Biochemist: The target is a helix-turn-helix transcriptional regulator from Streptosporangiaceae: MRMSHETFLTIADARRILRVPRSTFYRWLATGRGPETYRIPNGERRIKHDDWLKWLESQKAETGGG

The starting antibody Fv, numbered sequentially along each chain, is: VH: EVKLVESGGGLVKPGGSLKLSCAASGFTSNKDGTSWVRQTADKRLEWVASIGHLGQKLYSGSVKGRFTISRDIARNILYLQMSSLRSEDTAMYYCARTGEGDALFGYWGQGTLVTVSA VL: DVVVTQTPLSLPVSLGDQASISCRSSQSPVYSDEETFLEWYLQKPGQSPKLLIYKISELASGVPDRFSGSGSGTDFTLKISRVEAEDLGVYYCFQFSVSSRTFGGGTKLEIK

Structure prediction before any mutation:
Amino acid sequence: MRMSHETFLTIADARRILRVPRSTFYRWLATGRGPETYRIPNGERRIKHDDWLKWLESQKAETGGG
Amino acid sequence: EVKLVESGGGLVKPGGSLKLSCAASGFTSNKDGTSWVRQTADKRLEWVASIGHLGQKLYSGSVKGRFTISRDIARNILYLQMSSLRSEDTAMYYCARTGEGDALFGYWGQGTLVTVSA
Amino acid sequence: DVVVTQTPLSLPVSLGDQASISCRSSQSPVYSDEETFLEWYLQKPGQSPKLLIYKISELASGVPDRFSGSGSGTDFTLKISRVEAEDLGVYYCFQFSVSSRTFGGGTKLEIK
């Protein structure tokens, strides 16, 4: 069971974890290949932890062939 | 060989509704974003809506509240439900999919024509 | 809102000429943490648009090296070193970010 409270990542956190350049990560967001994000009132983007994990799972699914 | 094929266009009266489909084949991944882009008679191109591979939706201001993008992942079909249609929605509607280098419209279909006329 | 202006609107050329198309955006993004991206598309007569250039200067697969893209900030240029008949059509620049997506008005490359 997940914790009973929500956590959020910054875009910087996500980039640090994946070791990718800023422009690469924002391009993934812009093209629909990245995780769901939320824009908070100060204009910054955040990633809800559950959405982050869901997106990571979608990236590691290998089809091993037959 | 990858292919995108739009369908569902036609003649409709103002205030009417129409649902467009885009069937995708030959793609080995469903992790790409997909979009609708329209072209009016004056050849202007306008982005209409996009859906990310996890279902994230974004709409242009001109269609927000009137159009709904959706998809059937299992059948690899993208949809555009259009409502409250206006004459300015008359256009060729293209289905597009992200491509090499994470280009937003790396693959395009042939288009389906929507005409909104009294 | 971002306005993307292409010049010229019509570009008549003779085969073998050099051609240059300009793309300019009107403003920076509203949010400072959003990077904007630039692509070029070509629509030949009777066809759907096709990707020509991504990431400002990277040629899409199958695009001949007589095409080049350049620019930064708000000003971008597409060049064709020697125009061939297969290059005729309408060229569109396309600027986008996470939250915005805007095509230029198009440039028709045609034989004079």
């Amino acid at each position: 069971m997940r914790m009973s409270h929500e956590t959020f990542l910054t875009i910087a956190d996500a980039r640090r974890i994946l070791r990718v350049p800023r422009s690469t990560f924002y391009r993934w967001l812009a093209t629909g290949r990245g995780p769901e994000t939320y824009r908070i009132p100060n204009g910054e983007r955040r990633i809800k932890h559950d959405d982050w994990l869901k997106w990571l799972e979608s990236q590691k699914a290998e089809t091993g062939g037959g | 060989e990858v292919k995108l094929v739009e369908s569902g266009g036609g003649l409709v009266k103002p205030g009417g509704s129409l649902k467009l489909s885009c069937a995708a084949s030959g793609f080995t991944s469903n992790k790409d974003g997909t979009s609708w882009v329209r072209q009016t008679a004056d050849k202007r191109l306008e982005w209409v809506a996009s859906i990310g591979h996890l279902g994230q939706k974004l709409y242009s201001g001109s269609v927000k509240g009137r159009f709904t993008i959706s998809r059937d992942i299992a059948r690899n079909i993208l949809y555009l439900q259009m409502s409250s249609l206006r004459s300015e929605d008359t256009a060729m509607y293209y289905c597009a999919r992200t491509g090499e280098g994470d280009a937003l419209f790396g693959y395009w279909g042939q288009g389906t024509l929507v005409t909104v006329s009294a | 809102d971002v306005v993307v202006t292409q010049t010229p609107l019509s570009l008549p050329v003779s085969l073998g000429d050099q051609a240059s198309i300009s793309c300019r955006s009107s403003q920076s993004p509203v949010y400072s943490d959003e990077e904007t991206f630039l692509e070029w598309y070509l629509q030949k007569p009777g066809q759907s648009p096709k990707l020509l250039i991504y990431k400002i200067s990277e040629l899409a697969s199958g695009v001949p090296d007589r095409f080049s893209g350049s620019g930064s900030g708000t000003d971008f240029t597409l060049k064709i070193s020697r125009v061939e008949a297969e290059d005729l059509g309408v060229y569109y620049c396309f600027q986008f970010s996470v939250s915005s997506r805007t095509f230029g008005g198009g440039t028709k490359l045609e034989i004079k």

Structural biologist: All structures and effects of edits here are computed predictions, not measurements.

Biochemist: What does heavy-chain Asp32Phe do in the first trial?

Structural biologist: Predicted affinity hardly changes, so Asp32 stays. Its salt bridge to target Arg33 disappears, as do hydrogen bonds from heavy-chain Lys31 and Thr98. The contacts don't explain why this costs so little.

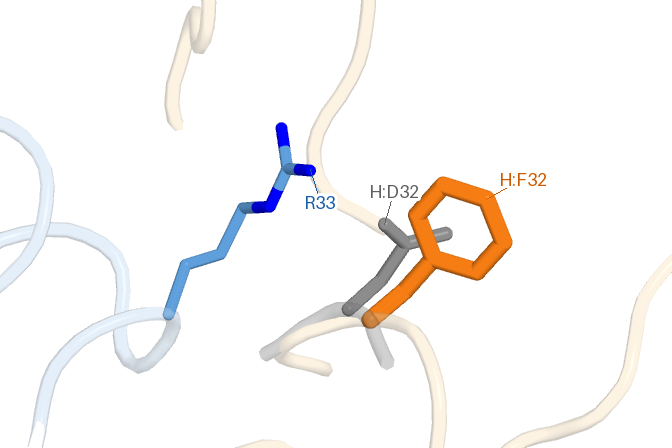
Heavy-chain Asp32Phe is shown with target Arg33, with the old side chain gray, the new orange and the target blue. Dashes in these pictures mark polar contacts in a single prediction; the text follows the consensus of the predictions, so the two can differ.

Biochemist: And light-chain Arg101Pro?

Structural biologist: That is a large predicted loss, and the edit is dropped. Arginine hydrogen-bonds to the backbone of target Ala30. Proline cannot donate that bond and may distort the loop, though the variant has no reliable modelled placement.

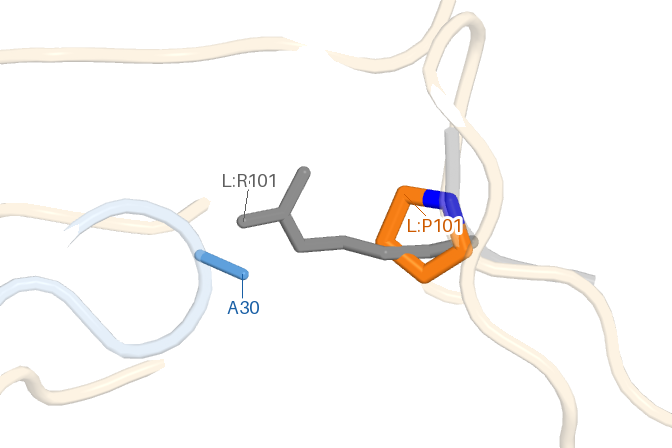
Light-chain Arg101Pro is overlaid on the earlier design's pose beside target Ala30.

Biochemist: What about light-chain Ser97Tyr?

Structural biologist: Predicted affinity decreases, so serine stays. It only grazes target Ala30, and a bulky ring might crowd the loop, but the variant's docking is too uncertain to tell.

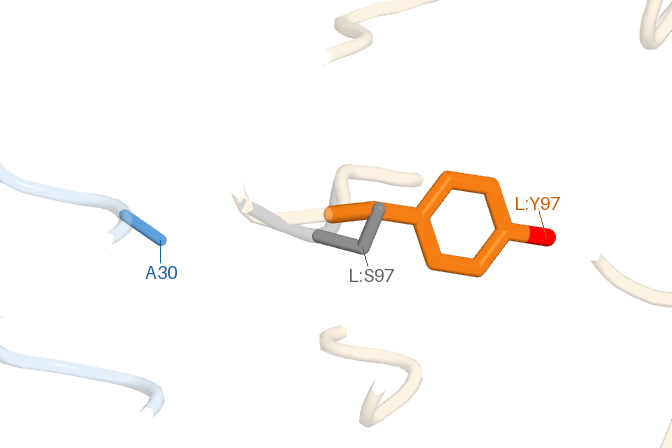
Light-chain Ser97Tyr appears with target Ala30.

Biochemist: How does light-chain Phe37Gln fare?

Structural biologist: It is predicted to destabilize the complex and is set aside. Phenylalanine lies against Tyr26, Arg27 and Ala30 on a target helix. Glutamine contacts only Arg27, albeit with a hydrogen bond, and light-chain Glu39 loses its salt bridge to that arginine. A broad ring seems to cover this surface better.

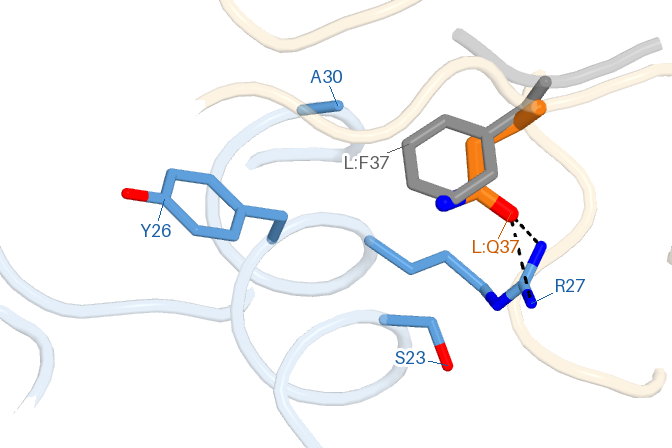
Light-chain Phe37Gln is shown with target Ser23, Tyr26, Arg27 and Ala30.

Biochemist: Suppose heavy-chain Thr98Met comes with light-chain Tyr31Ile, Phe37Arg and Tyr54Trp?

Structural biologist: Together they give a predicted loss, and none is kept. Methionine still touches target Thr31 but lacks threonine's hydrogen bond to target Arg33. Isoleucine trades packing against target Arg39 and Gly43 for a backbone hydrogen bond to Arg22, and the framework tryptophan makes no lasting contact. Of the phenylalanine's partners, the new arginine retains only target Ala30. Losing the ring may matter again, but no edit can be singled out.

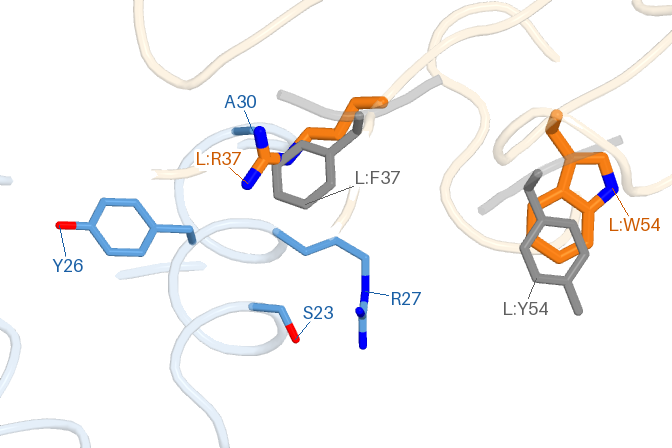
Light-chain Phe37Arg and Tyr54Trp appear with target Ser23, Tyr26, Arg27 and Ala30.

Biochemist: What happens with heavy-chain Asp102Asn?

Structural biologist: Predicted affinity increases, making this the best design so far. This CDR-H3 residue keeps its contacts with target Arg27, loses a hydrogen bond to Trp28 and exchanges its Arg33 salt bridge for a hydrogen bond. It also gains packing and a hydrogen bond with target Thr31. An amide both donates and accepts hydrogen bonds, which may suit this spot better than a charge.

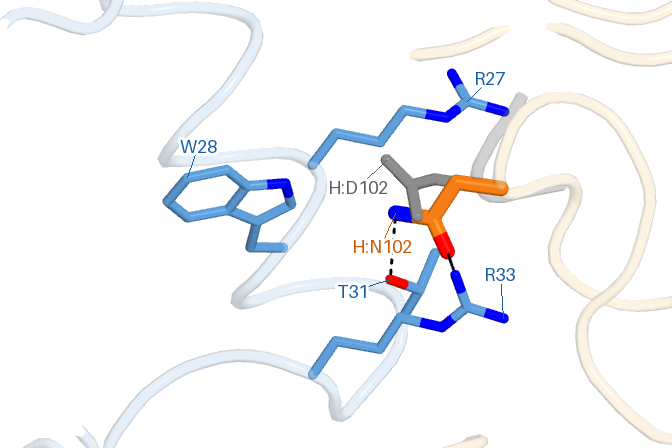
Heavy-chain Asp102Asn is shown with target Arg27, Trp28, Thr31 and Arg33.

Biochemist: On that background, what does light-chain Phe96Trp do?

Structural biologist: It is predicted to destabilize the complex severely, so phenylalanine remains. That CDR-L3 ring rests on target Ala30 and Thr31. The larger indole may not fit, although no dependable pose is available to confirm that.

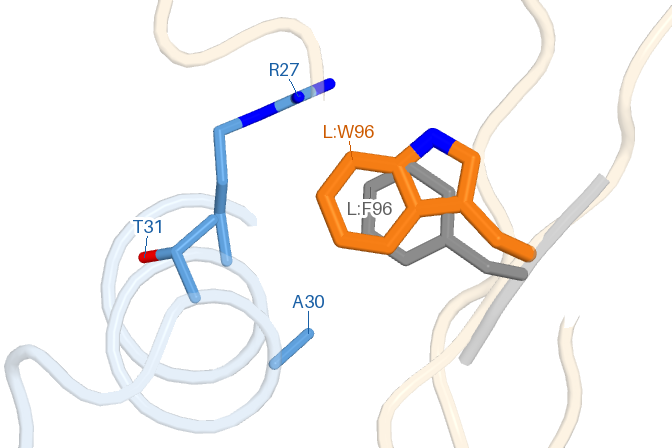
Light-chain Phe96Trp appears with target Arg27, Ala30 and Thr31.

Biochemist: And light-chain Ser97Leu?

Structural biologist: It brings a predicted loss and is discarded. Leucine, like serine, just brushes target Ala30, and heavy-chain Gly101 even gains a backbone hydrogen bond to target Arg27, so the contacts offer no explanation. Taken with the tyrosine result, it suggests the loop prefers a small residue here.

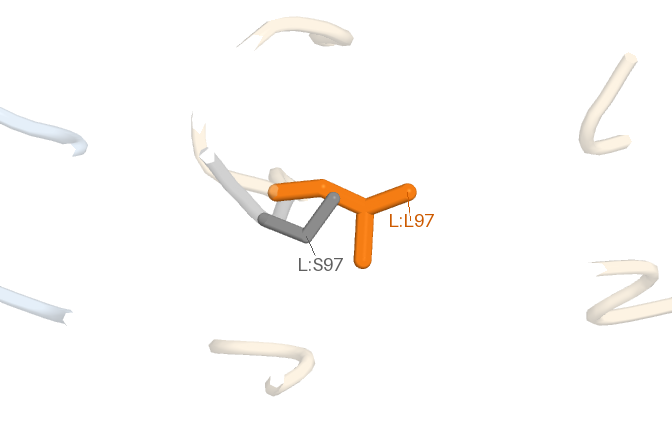
Light-chain Ser97Leu is shown with no target residue near enough to draw.

Biochemist: What about light-chain Tyr31Phe?

Structural biologist: Predicted affinity holds level, and tyrosine stays. Either ring sits against target Arg39 and Gly43, so the hydroxyl appears dispensable.

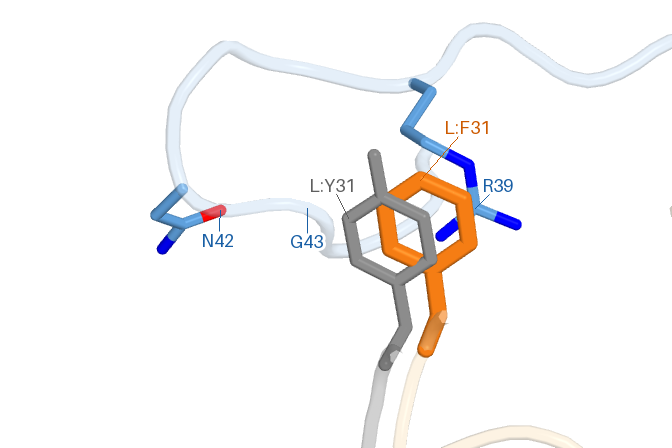
Light-chain Tyr31Phe appears with target Arg39, Asn42 and Gly43.

Biochemist: And heavy-chain Gly99Thr together with light-chain Tyr31Phe, Val98Phe and Ser99Thr?

Structural biologist: Predicted affinity decreases sharply, and the set is dropped. Heavy-chain Thr99 adds a backbone hydrogen bond to target Arg33, while light-chain positions 31 and 99 contact much as before. Light-chain Phe98 keeps valine's packing against target Leu29 and Arg45 but loses Ala30, and heavy-chain Asn102 lets go of target Thr31. Added bulk may disturb the fit around the helix, though the responsible edit is unclear.

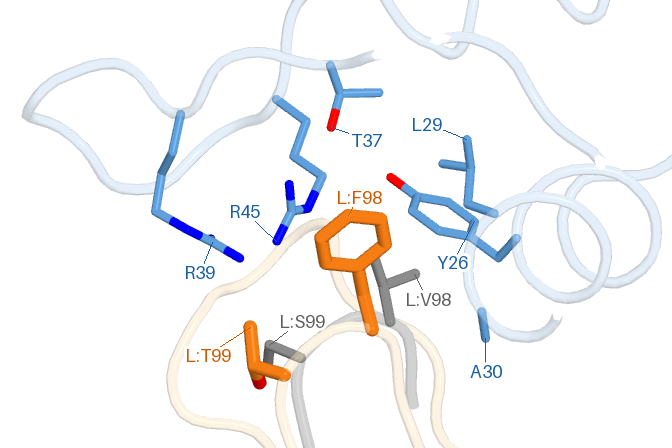
Light-chain Val98Phe and Ser99Thr are shown with target residues including Leu29, Ala30, Arg39 and Arg45.

Biochemist: How does heavy-chain Thr98Arg compare with the best design so far?

Structural biologist: It is a predicted loss, so threonine is retained. Threonine touches target Thr31 and hydrogen-bonds to Arg33. The replacement puts a positive charge beside that target arginine, which loses its salt bridge with heavy-chain Asp32 and its packing with heavy-chain His53. Repulsion is a plausible cause.

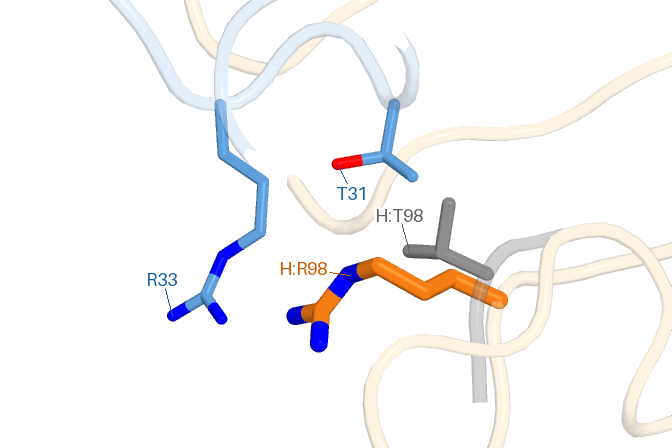
Heavy-chain Thr98Arg appears with target Thr31 and Arg33.

Biochemist: What comes of heavy-chain His53Thr, Thr98Gly and Gly101Leu with light-chain Asp33Thr?

Structural biologist: There is no appreciable predicted change, and none is adopted. Heavy-chain Thr53 preserves the backbone hydrogen bond with target Gly32 and packing against Arg33, but lacks histidine's bonds to Ser58 and Gln59. The other new residues make little or no contact, giving up links that include a salt bridge to target Arg39. New hydrogen bonds, from heavy-chain Lys31 to target Lys60 and heavy-chain Gly99 to target Arg33, may compensate.

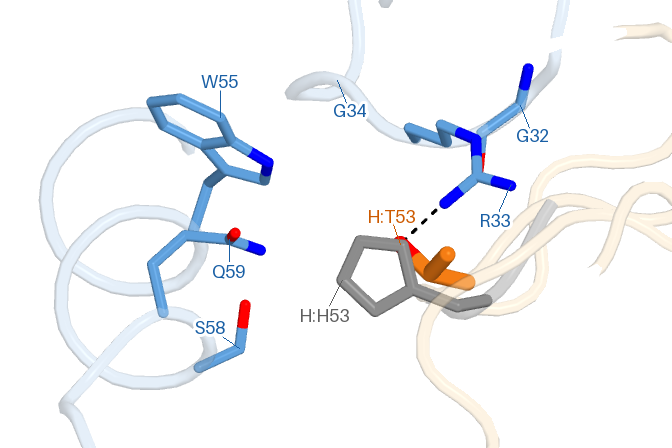
Heavy-chain His53Thr is shown with target residues including Gly32, Arg33, Ser58 and Gln59.

Biochemist: And heavy-chain Leu104Met?

Structural biologist: This edit is predicted to stabilize the complex and joins heavy-chain Asn102 in the best design so far. Both leucine and methionine lean on target Thr31, so the contacts don't reveal why. Flexible, unbranched methionine may settle more snugly.

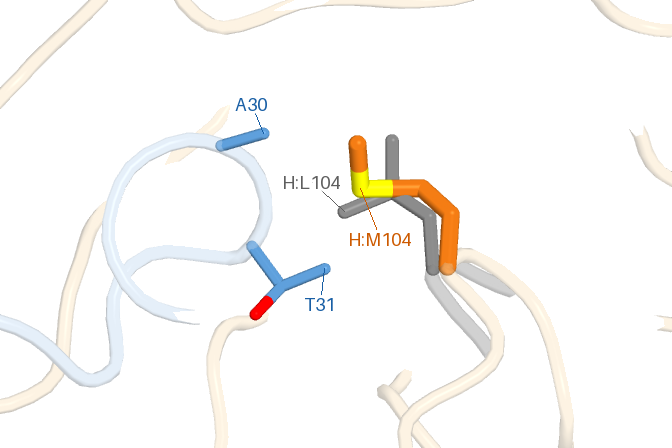
Heavy-chain Leu104Met appears with target Ala30 and Thr31.

Biochemist: What does heavy-chain Thr34Met do?

Structural biologist: Predicted affinity is essentially unchanged, and threonine stays. Neither residue makes a persistent target contact from this CDR-H1 position.

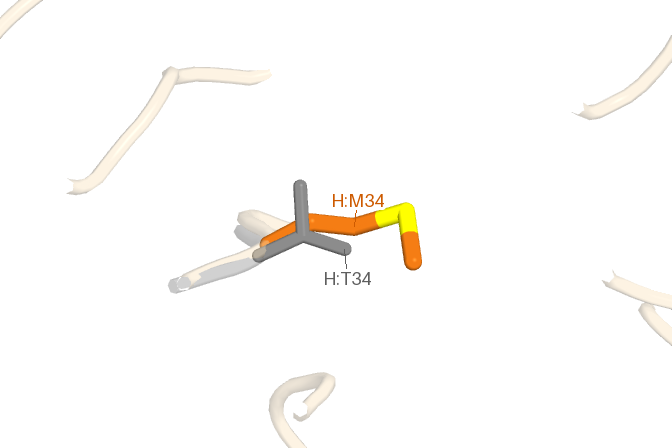
Heavy-chain Thr34Met is shown with no target residue within drawing distance.

Biochemist: What about light-chain Val30Asp, Asp33Asn, Glu35Val and Arg101Lys?

Structural biologist: They yield a predicted gain, and all are kept. In light-chain CDR-L1, Asp30 makes a backbone hydrogen bond to target Arg39, where valine has no stable contact. Light-chain Asn33 keeps the backbone bond to target Arg22, loses the one to Tyr26 and bonds to the backbone of Asn42. Light-chain Val35 gives up a salt bridge to target Arg22 but extends packing from Ser23 to Arg22 and Tyr26. Lysine preserves arginine's bond to target Ala30, while light-chain Tyr31 loses contact with target Gly43. Broader packing may help, but the credit belongs to the set.

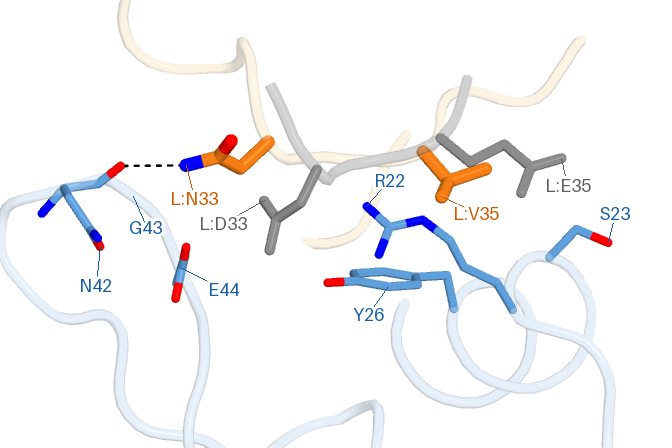
Light-chain Asp33Asn and Glu35Val appear with target residues including Arg22, Ser23, Tyr26 and Asn42.

Biochemist: Which design is best overall?

Structural biologist: The one combining heavy-chain Asp102Asn and Leu104Met with light-chain Val30Asp, Asp33Asn, Glu35Val and Arg101Lys, a large predicted gain over the start: VH: EVKLVESGGGLVKPGGSLKLSCAASGFTSNKDGTSWVRQTADKRLEWVASIGHLGQKLYSGSVKGRFTISRDIARNILYLQMSSLRSEDTAMYYCARTGEGNAMFGYWGQGTLVTVSA VL: DVVVTQTPLSLPVSLGDQASISCRSSQSPDYSNEVTFLEWYLQKPGQSPKLLIYKISELASGVPDRFSGSGSGTDFTLKISRVEAEDLGVYYCFQFSVSSKTFGGGTKLEIK

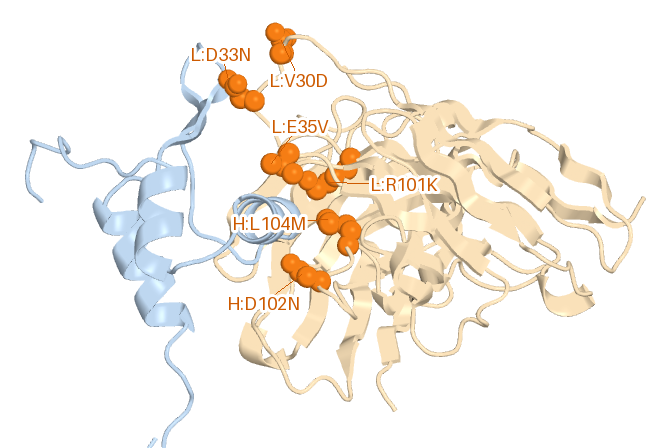
The final complex shows the target in pale blue, the binder in pale orange and side chains that differ from the start as orange spheres.

Biochemist: So what does this target want from a binder?

Structural biologist: The predictions favor a close fit around its helix from Arg22 to Thr31. That means phenylalanines at light-chain 37 and 96, and a hydrogen-bond donor, arginine or lysine, at light-chain 101. Valines at light-chain 35 and 98 add packing, though neither position is tested alone. Target Thr31 is best served by an amide at heavy-chain 102 and methionine at heavy-chain 104, while heavy-chain 53 holds the adjoining target loop backbone to backbone.

Heavy-chain Asp32 and light-chain Glu34 and Glu39 pair with target arginines, yet some salt bridges can go without a predicted loss. The predictions disfavor arginine at heavy-chain 98 and, in the light chain, bulky residues at 97, tryptophan at 96, proline at 101 and polar replacements for the ring at 37.